User: The target is an HTH hxlR-type domain-containing protein from the Bacteroidota/Chlorobiota group.

Target sequence: MNKYQLNGAIYYCPVDLTLSVIGGRWQGLVIWTLRNEAKRFNEIKRSLVTINDKMLSQTLKKLVGQEILNRKSYNSIPPKVEYSLSERGKELLPVFELMQNWGEENNVEHSSR

Starting minibinder: GLSDAEVNALFDLLQKDDGRFYFYDFMEDDYPKEYQAYLAELRSGELSEDEAFKKFIRENADNVFEFLRKMGIPPNQ

Predicted complex (target, then binder):
Amino acid sequence: MNKYQLNGAIYYCPVDLTLSVIGGRWQGLVIWTLRNEAKRFNEIKRSLVTINDKMLSQTLKKLVGQEILNRKSYNSIPPKVEYSLSERGKELLPVFELMQNWGEENNVEHSSR
Amino acid sequence: GLSDAEVNALFDLLQKDDGRFYFYDFMEDDYPKEYQAYLAELRSGELSEDEAFKKFIRENADNVFEFLRKMGIPPNQ
């Protein structure tokens, strides 16, 4: 039986490994909102509308720990932190593009085909 | 009012897991007048950055507790 390992966990299906990174609503949506530029915490929160502060904080910590996001702090006045996709995180963008295409074609407004 | 020990404890809590930076975003969005007063304090150079932030905590204690609740952080940690 093939083993697939990421971030100290073992998976027997590569799709399951991928879901450990992008699974659930918030992890994938955070990755997608960062596709074009780095953003601060509240900029990410505003892009996702319904996420609360606790959940966003936990999601960012997880994705940084998985090396999907980079965290960069700036010693400006005021000091700030920005999040961006790592190179590994950018490799997920084609997957999200396919998910977006499917969603656009399979919603109530477009499912008449 | 908060004691010096209470202010120091909140200062330490806000340093964890980027909490200080998230608190800045929260105050800028929800309490902009208080945030601008803090920025003026920092620009004055009269206090060190840490002393200015502790003053900010003391002057905005209710907002700090509101923020910690939103983040799921007990204030007596």
């Amino acid at each position: 039986m093939n083993k697939y390992q990421l971030n100290g966990a073992i998976y027997y299906c590569p799709v399951d490994l991928t879901l450990s990174v992008i699974g659930g609503r918030w992890q994938g949506l955070v990755i997608w909102t960062l596709r074009n530029e780095a953003k601060r915490f509240n900029e990410i929160k505003r892009s996702l509308v319904t996420i609360n502060d606790k959940m966003l904080s936990q999601t960012l910590k997880k994705l940084v720990g998985q090396e999907i996001l980079n965290r960069k702090s700036y010693n400006s006045i005021p000091p700030k932190v920005e999040y961006s996709l790592s190179e590994r995180g950018k490799e997920l963008l084609p997957v999200f593009e396919l998910m977006q295409n499917w969603g656009e074609e399979n919603n109530v407004e477009h499912s008449s085909r | 009012g908060l004691s010096d020990a209470e202010v120091n404890a909140l200062f330490d809590l806000l340093q964890k897991d980027d909490g200080r930076f998230y608190f800045y975003d929260f105050m800028e969005d929800d309490y902009p007048k208080e945030y601008q007063a803090y920025l003026a304090e920092l620009r004055s150079g009269e206090l060190s950055e840490d002393e200015a932030f502790k003053k900010f905590i003391r002057e905005n204690a209710d907002n700090v507790f509101e923020f910690l609740r939103k983040m799921g952080i007990p204030p007596n940690q």

Model: Every structure and binding outcome here is a computational prediction, not a measurement.

User: Are the binder swaps D18H and Y22R likely to reinforce the interaction?

Model: No, likely to undermine it severely. D18 forms a salt bridge with target R71, Y22 rests against target F41 and Y83, and both hydrogen-bond to Y83. The variant has no reliable placement, perhaps from losing both an acid and an aromatic ring.

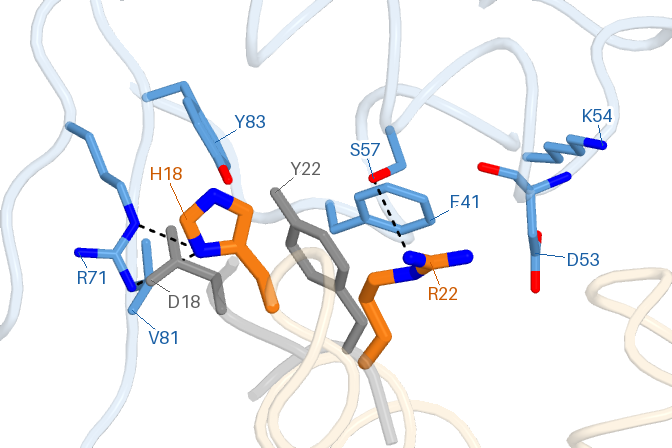
D18H and Y22R near target F41, R71 and Y83, with old side chains gray, new ones orange and target residues blue. In every panel, a dashed line is a polar contact in that particular model; the description keeps to bonds found in a majority of the models.

User: Is a G19Y and Y22R variant likely to gain or lose affinity?

Model: Likely to lose it. G19 has no stable target contact, while Y22R again removes the ring lying against target F41 and Y83. No dependable pose emerges to separate their effects.

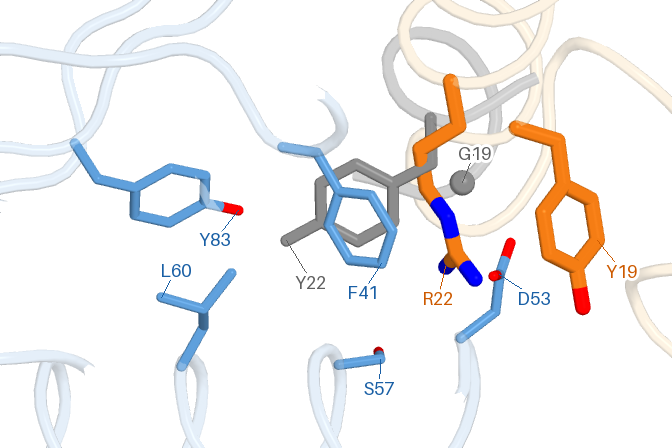
G19Y and Y22R near target F41, S57 and Y83.

User: How should D18E with F21R affect complex formation?

Model: It is predicted to be strongly disfavoured. F21 lies across target P79, K80 and V81, a patch probably better suited to a ring than a charge. E18 stays acidic, but the pose is too uncertain to show whether it reaches target R71.

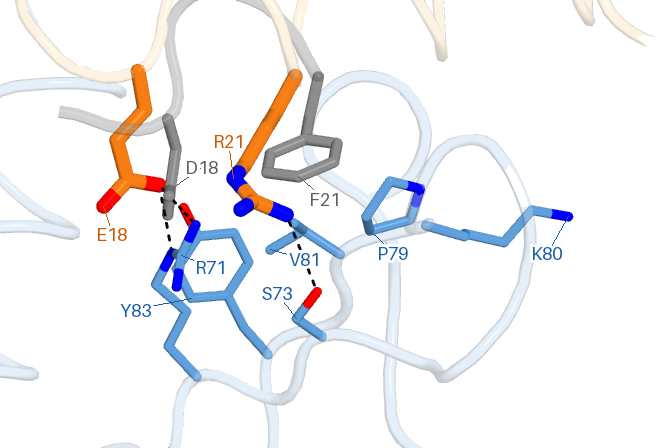
D18E and F21R near target R71, P79 and V81.

User: Do L39V and N63R leave binding unchanged?

Model: No, predicted binding goes up, and this design becomes the running best. L39 presses on target P78, whereas V39 only grazes I77 and P78, and binder R43 now meets I77. The smaller side chain may let the helix settle against this target loop, although R63, without lasting contact, could also contribute.

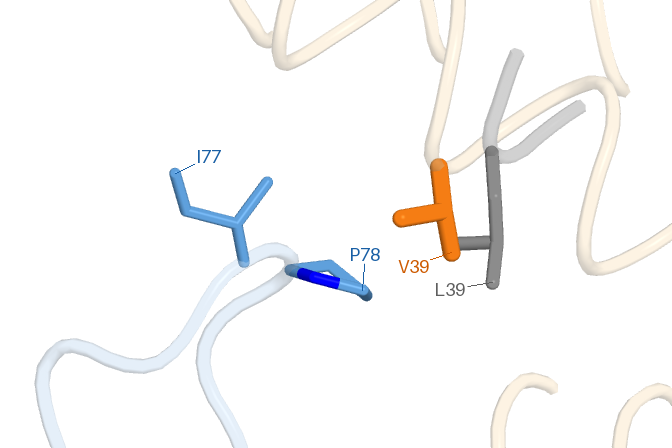
L39V beside target I77 and P78.

User: Is D25P with D29E an upgrade or a downgrade?

Model: A large predicted downgrade. Proline loses D25's salt bridge to target R40 and its hydrogen bonds to the target backbone at F41 and N42, and may strain the helix. E29 keeps D29's links to target N42 and R46, making proline the likelier cause.

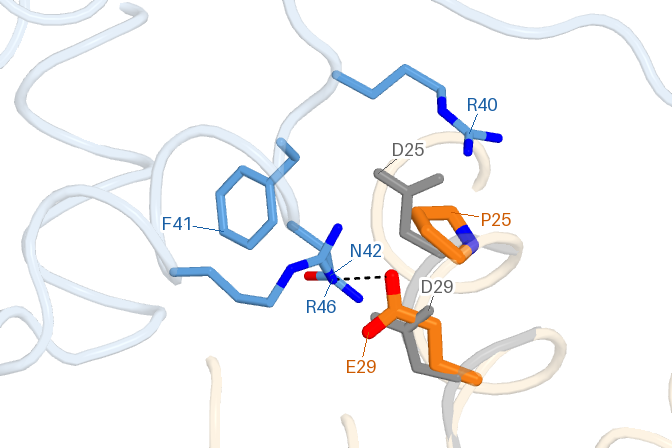
D25P and D29E near target R40, N42 and R46.

User: Are D25N and Y38H likely to reinforce the interaction?

Model: No, likely to undermine it. Neutral N25 still bonds to target N42 but gives up the R40 salt bridge and the F41 backbone bond. The smaller H38 loses tyrosine's contact with target P78. Either loss could matter.

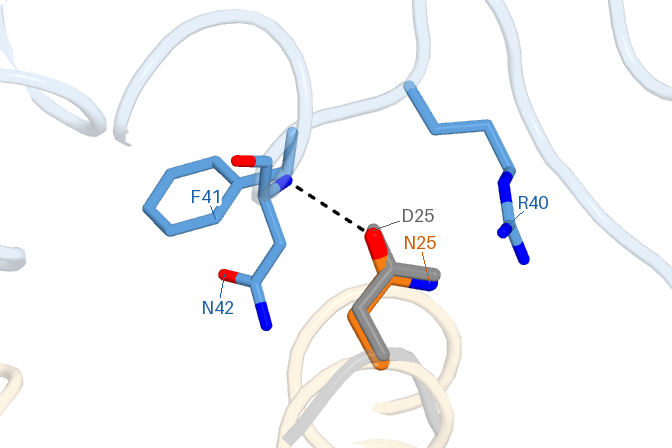
D25N beside target R40, F41 and N42.

User: Would D25W with Y35I gain or lose affinity?

Model: It would likely lose a great deal. Bulky tryptophan replaces the acid paired with target R40, and isoleucine replaces a ring resting on target P78. The modelled binder finds no convincing position.

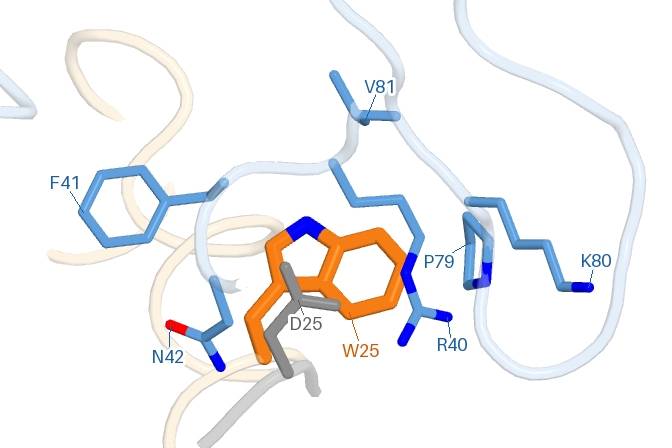
D25W near target R40, F41 and N42.

User: Predict how Y22A and M71I affect complex formation.

Model: It is predicted to be heavily disfavoured. In the running best, Y22 touches target F41, S57 and Y83, and M71 touches target D53. Alanine can replace neither tyrosine's surface nor its hydrogen bond, and branched isoleucine may fit poorly, though the new contacts are uncertain.

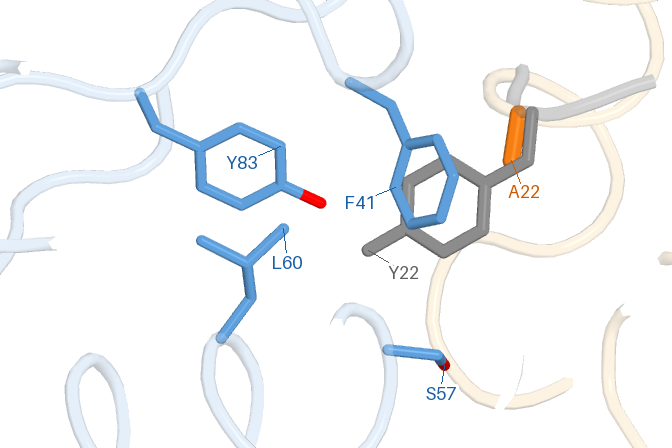
Y22A near target F41, S57 and Y83.

User: Do E28D and L42M leave binding unchanged?

Model: No, predicted binding goes down. D28 still pairs with target R40, M42 still covers target I77 and P78, and binder V39 gains contact with P78. These contacts do not explain the decline.

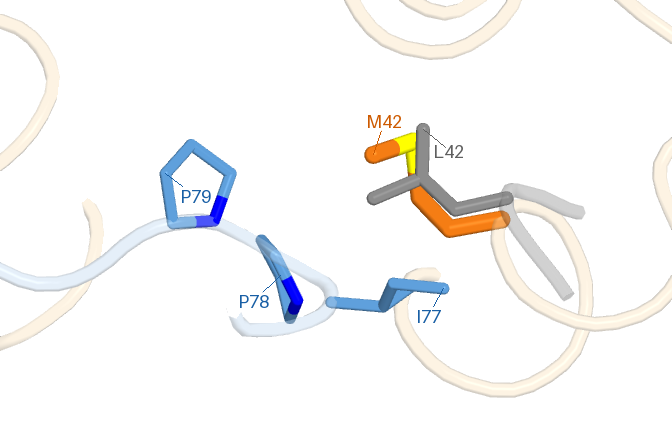
L42M beside target I77, P78 and P79.

User: Is F21E with K70L an upgrade or a downgrade?

Model: A predicted downgrade. Of F21's target partners, P79, K80 and V81, glutamate keeps only V81, and binder R43 leaves target I77. L70 still touches target D53 and removes a positive charge near target K45, but the lost packing seems to outweigh any relief.

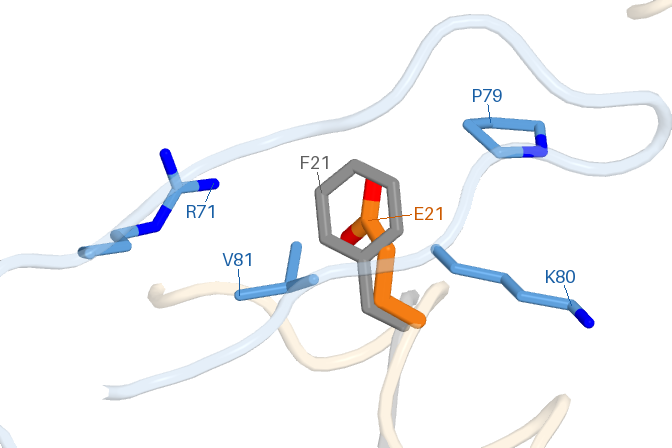
F21E near target P79, K80 and V81.

User: Are D17T and D25N likely to reinforce the interaction?

Model: No, likely to undermine it greatly. D17 pairs with target K61 and D25 with target R40. Neutral replacements cannot form these salt bridges, which may be why no trustworthy pose results.

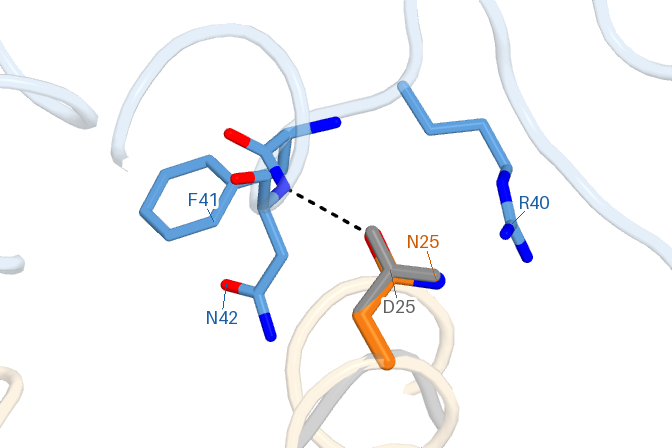
D25N near target R40, F41 and N42.

User: Assess whether K16Q with D25E gains or loses affinity.

Model: It likely gains, and becomes the running best. E25 preserves D25's salt bridge and hydrogen bonds, and its longer side chain also packs against target F41. That reach may help. Neither K16 nor Q16 holds a target contact, but shedding a positive charge could also suit this basic site.

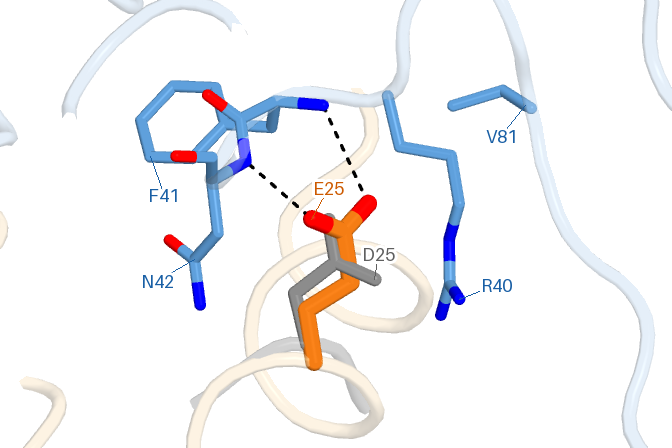
D25E beside target R40, F41 and N42.

User: What do D18S and E25D do to complex formation?

Model: They are predicted to disfavour it. S18 hydrogen-bonds to target R71 but lacks D18's salt bridge there and its bond to target Y83. Shortening E25 removes the packing against target F41, so both swaps plausibly cost something.

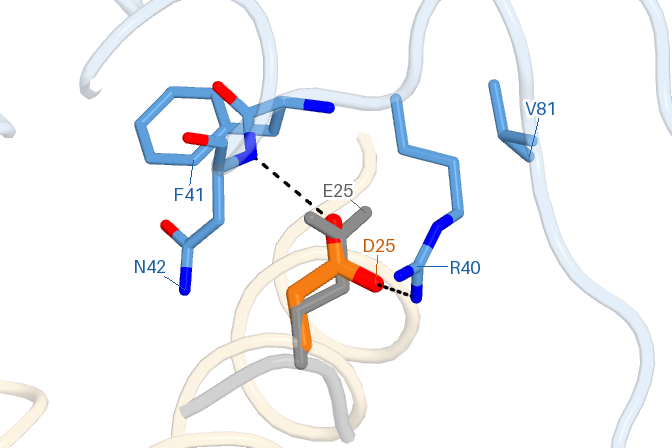
E25D beside target R40, F41 and N42.

User: Do D17Y and E25Y leave binding unchanged?

Model: No, predicted binding drops sharply. The acids paired with target K61 and R40 become large neutral rings, and the binder cannot be placed reliably. Aromatic bulk seems a poor substitute for charge here.

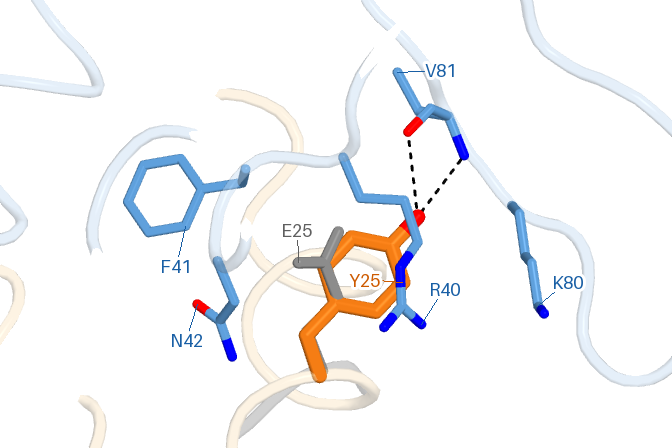
E25Y near target R40, F41 and N42.

User: Is Y35W with L42N an upgrade or a downgrade?

Model: A downgrade is expected. W35 keeps the contact with target P78, while the polar asparagine holds target I77 but loses P78. Binder Y24 and V39 gain contacts with target P79 and P78 respectively, apparently without making up the difference.

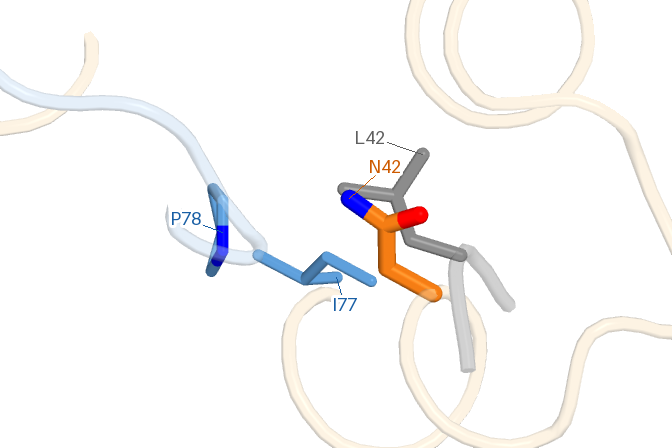
L42N beside target I77 and P78.

User: Are F21E and E25N likely to reinforce the interaction?

Model: No, likely to undermine it badly. They remove the ring covering target P79 to V81 and the charge facing target R40. No credible pose remains, consistent with earlier losses involving these positions.

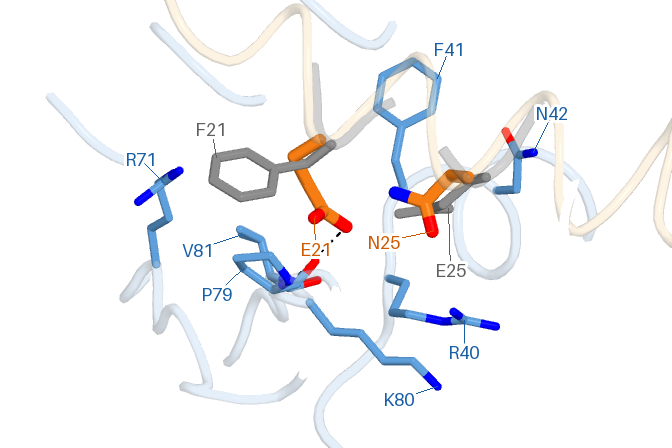
F21E and E25N near target R40, F41, P79 and V81.

User: Is Q15M with G19N likely to gain or lose affinity?

Model: Likely to gain, so both swaps join the running best. Neither position steadily touches the target before or after, leaving the gain unexplained by contacts. Replacing flexible glycine might steady the start of the binding helix, but that is conjecture.

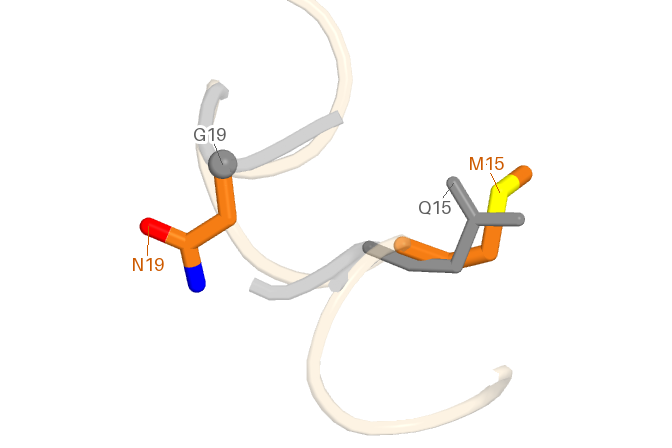
Q15M and G19N, with no target residue close enough to draw.

User: Predict the effect of E28A and V39L on complex formation.

Model: It is predicted to be strongly disfavoured. A28 cannot keep E28's salt bridge to target R40. L39 presses on target P78 again, while binder Y38 loses that contact and binder Y24 meets target P79. Lost charge, crowding at the loop or both could be responsible.

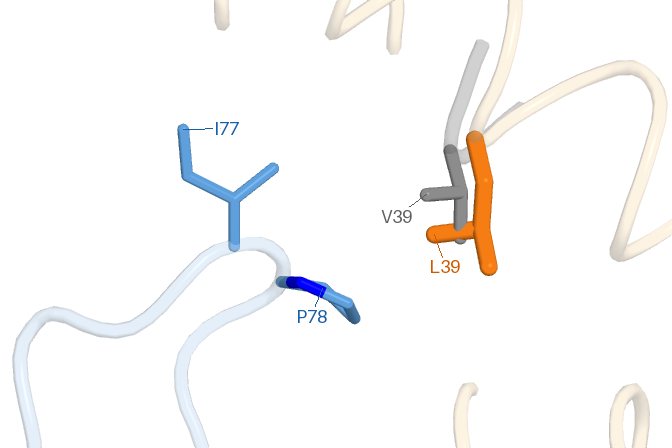
V39L beside target I77 and P78.

User: Do D18E and L42A leave binding unchanged?

Model: Yes, predicted binding is about the same, and the running best stays. E18 retains the salt bridge to target R71 but not the Y83 bond, A42 only brushes target I77, and binder D17 loses its bridge to target K61. New contacts from binder Y24, V39 and R43 to the target's I77 to P79 loop may compensate.

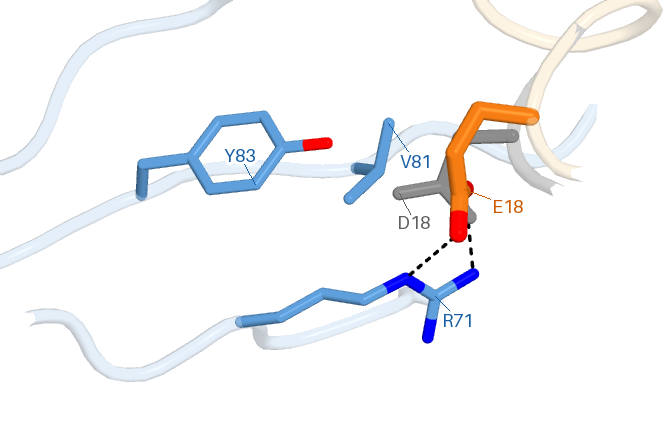
D18E near target R71, V81 and Y83.

User: Which design is best overall, and what does this target want?

Model: The best carries Q15M, K16Q, G19N, D25E, L39V and N63R, and is predicted to bind far better than the start.

Final sequence: GLSDAEVNALFDLLMQDDNRFYFYEFMEDDYPKEYQAYVAELRSGELSEDEAFKKFIRENADRVFEFLRKMGIPPNQ

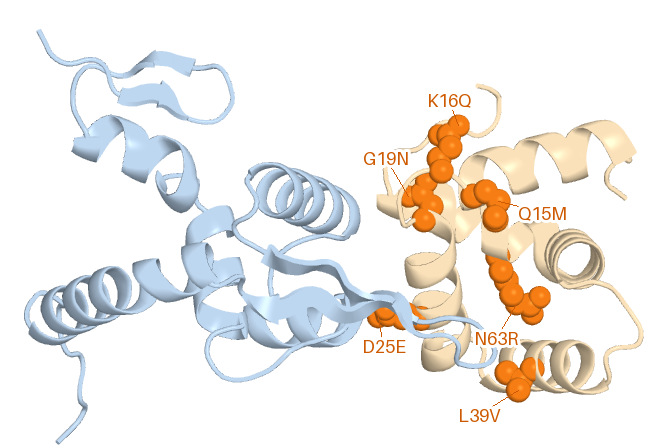
The final complex, with the target pale blue, the binder pale orange and changed side chains as orange spheres.

The predictions favour acids around an aromatic centre. Binder F21 covers target P79 to V81, and binder Y22 meets target F41, S57 and Y83. Position 25 suits an acid, apparently best glutamate, which reaches target R40 and the backbone of F41 and N42. Binder D17, D18, E28 and D29 pair with target K61, R71, R40 and R46 respectively.

The target's I77 and P78 take largely nonpolar packing from binder Y35, Y38 and L42, with compact valine seemingly preferred at 39. Alanine at 42 and glutamate at 18 are tolerated together.

The predictions argue against losing the rings at 21 and 22, placing neutral residues at 25, or stripping away the surrounding acids. Because every design changes two positions, each single-residue preference remains an inference.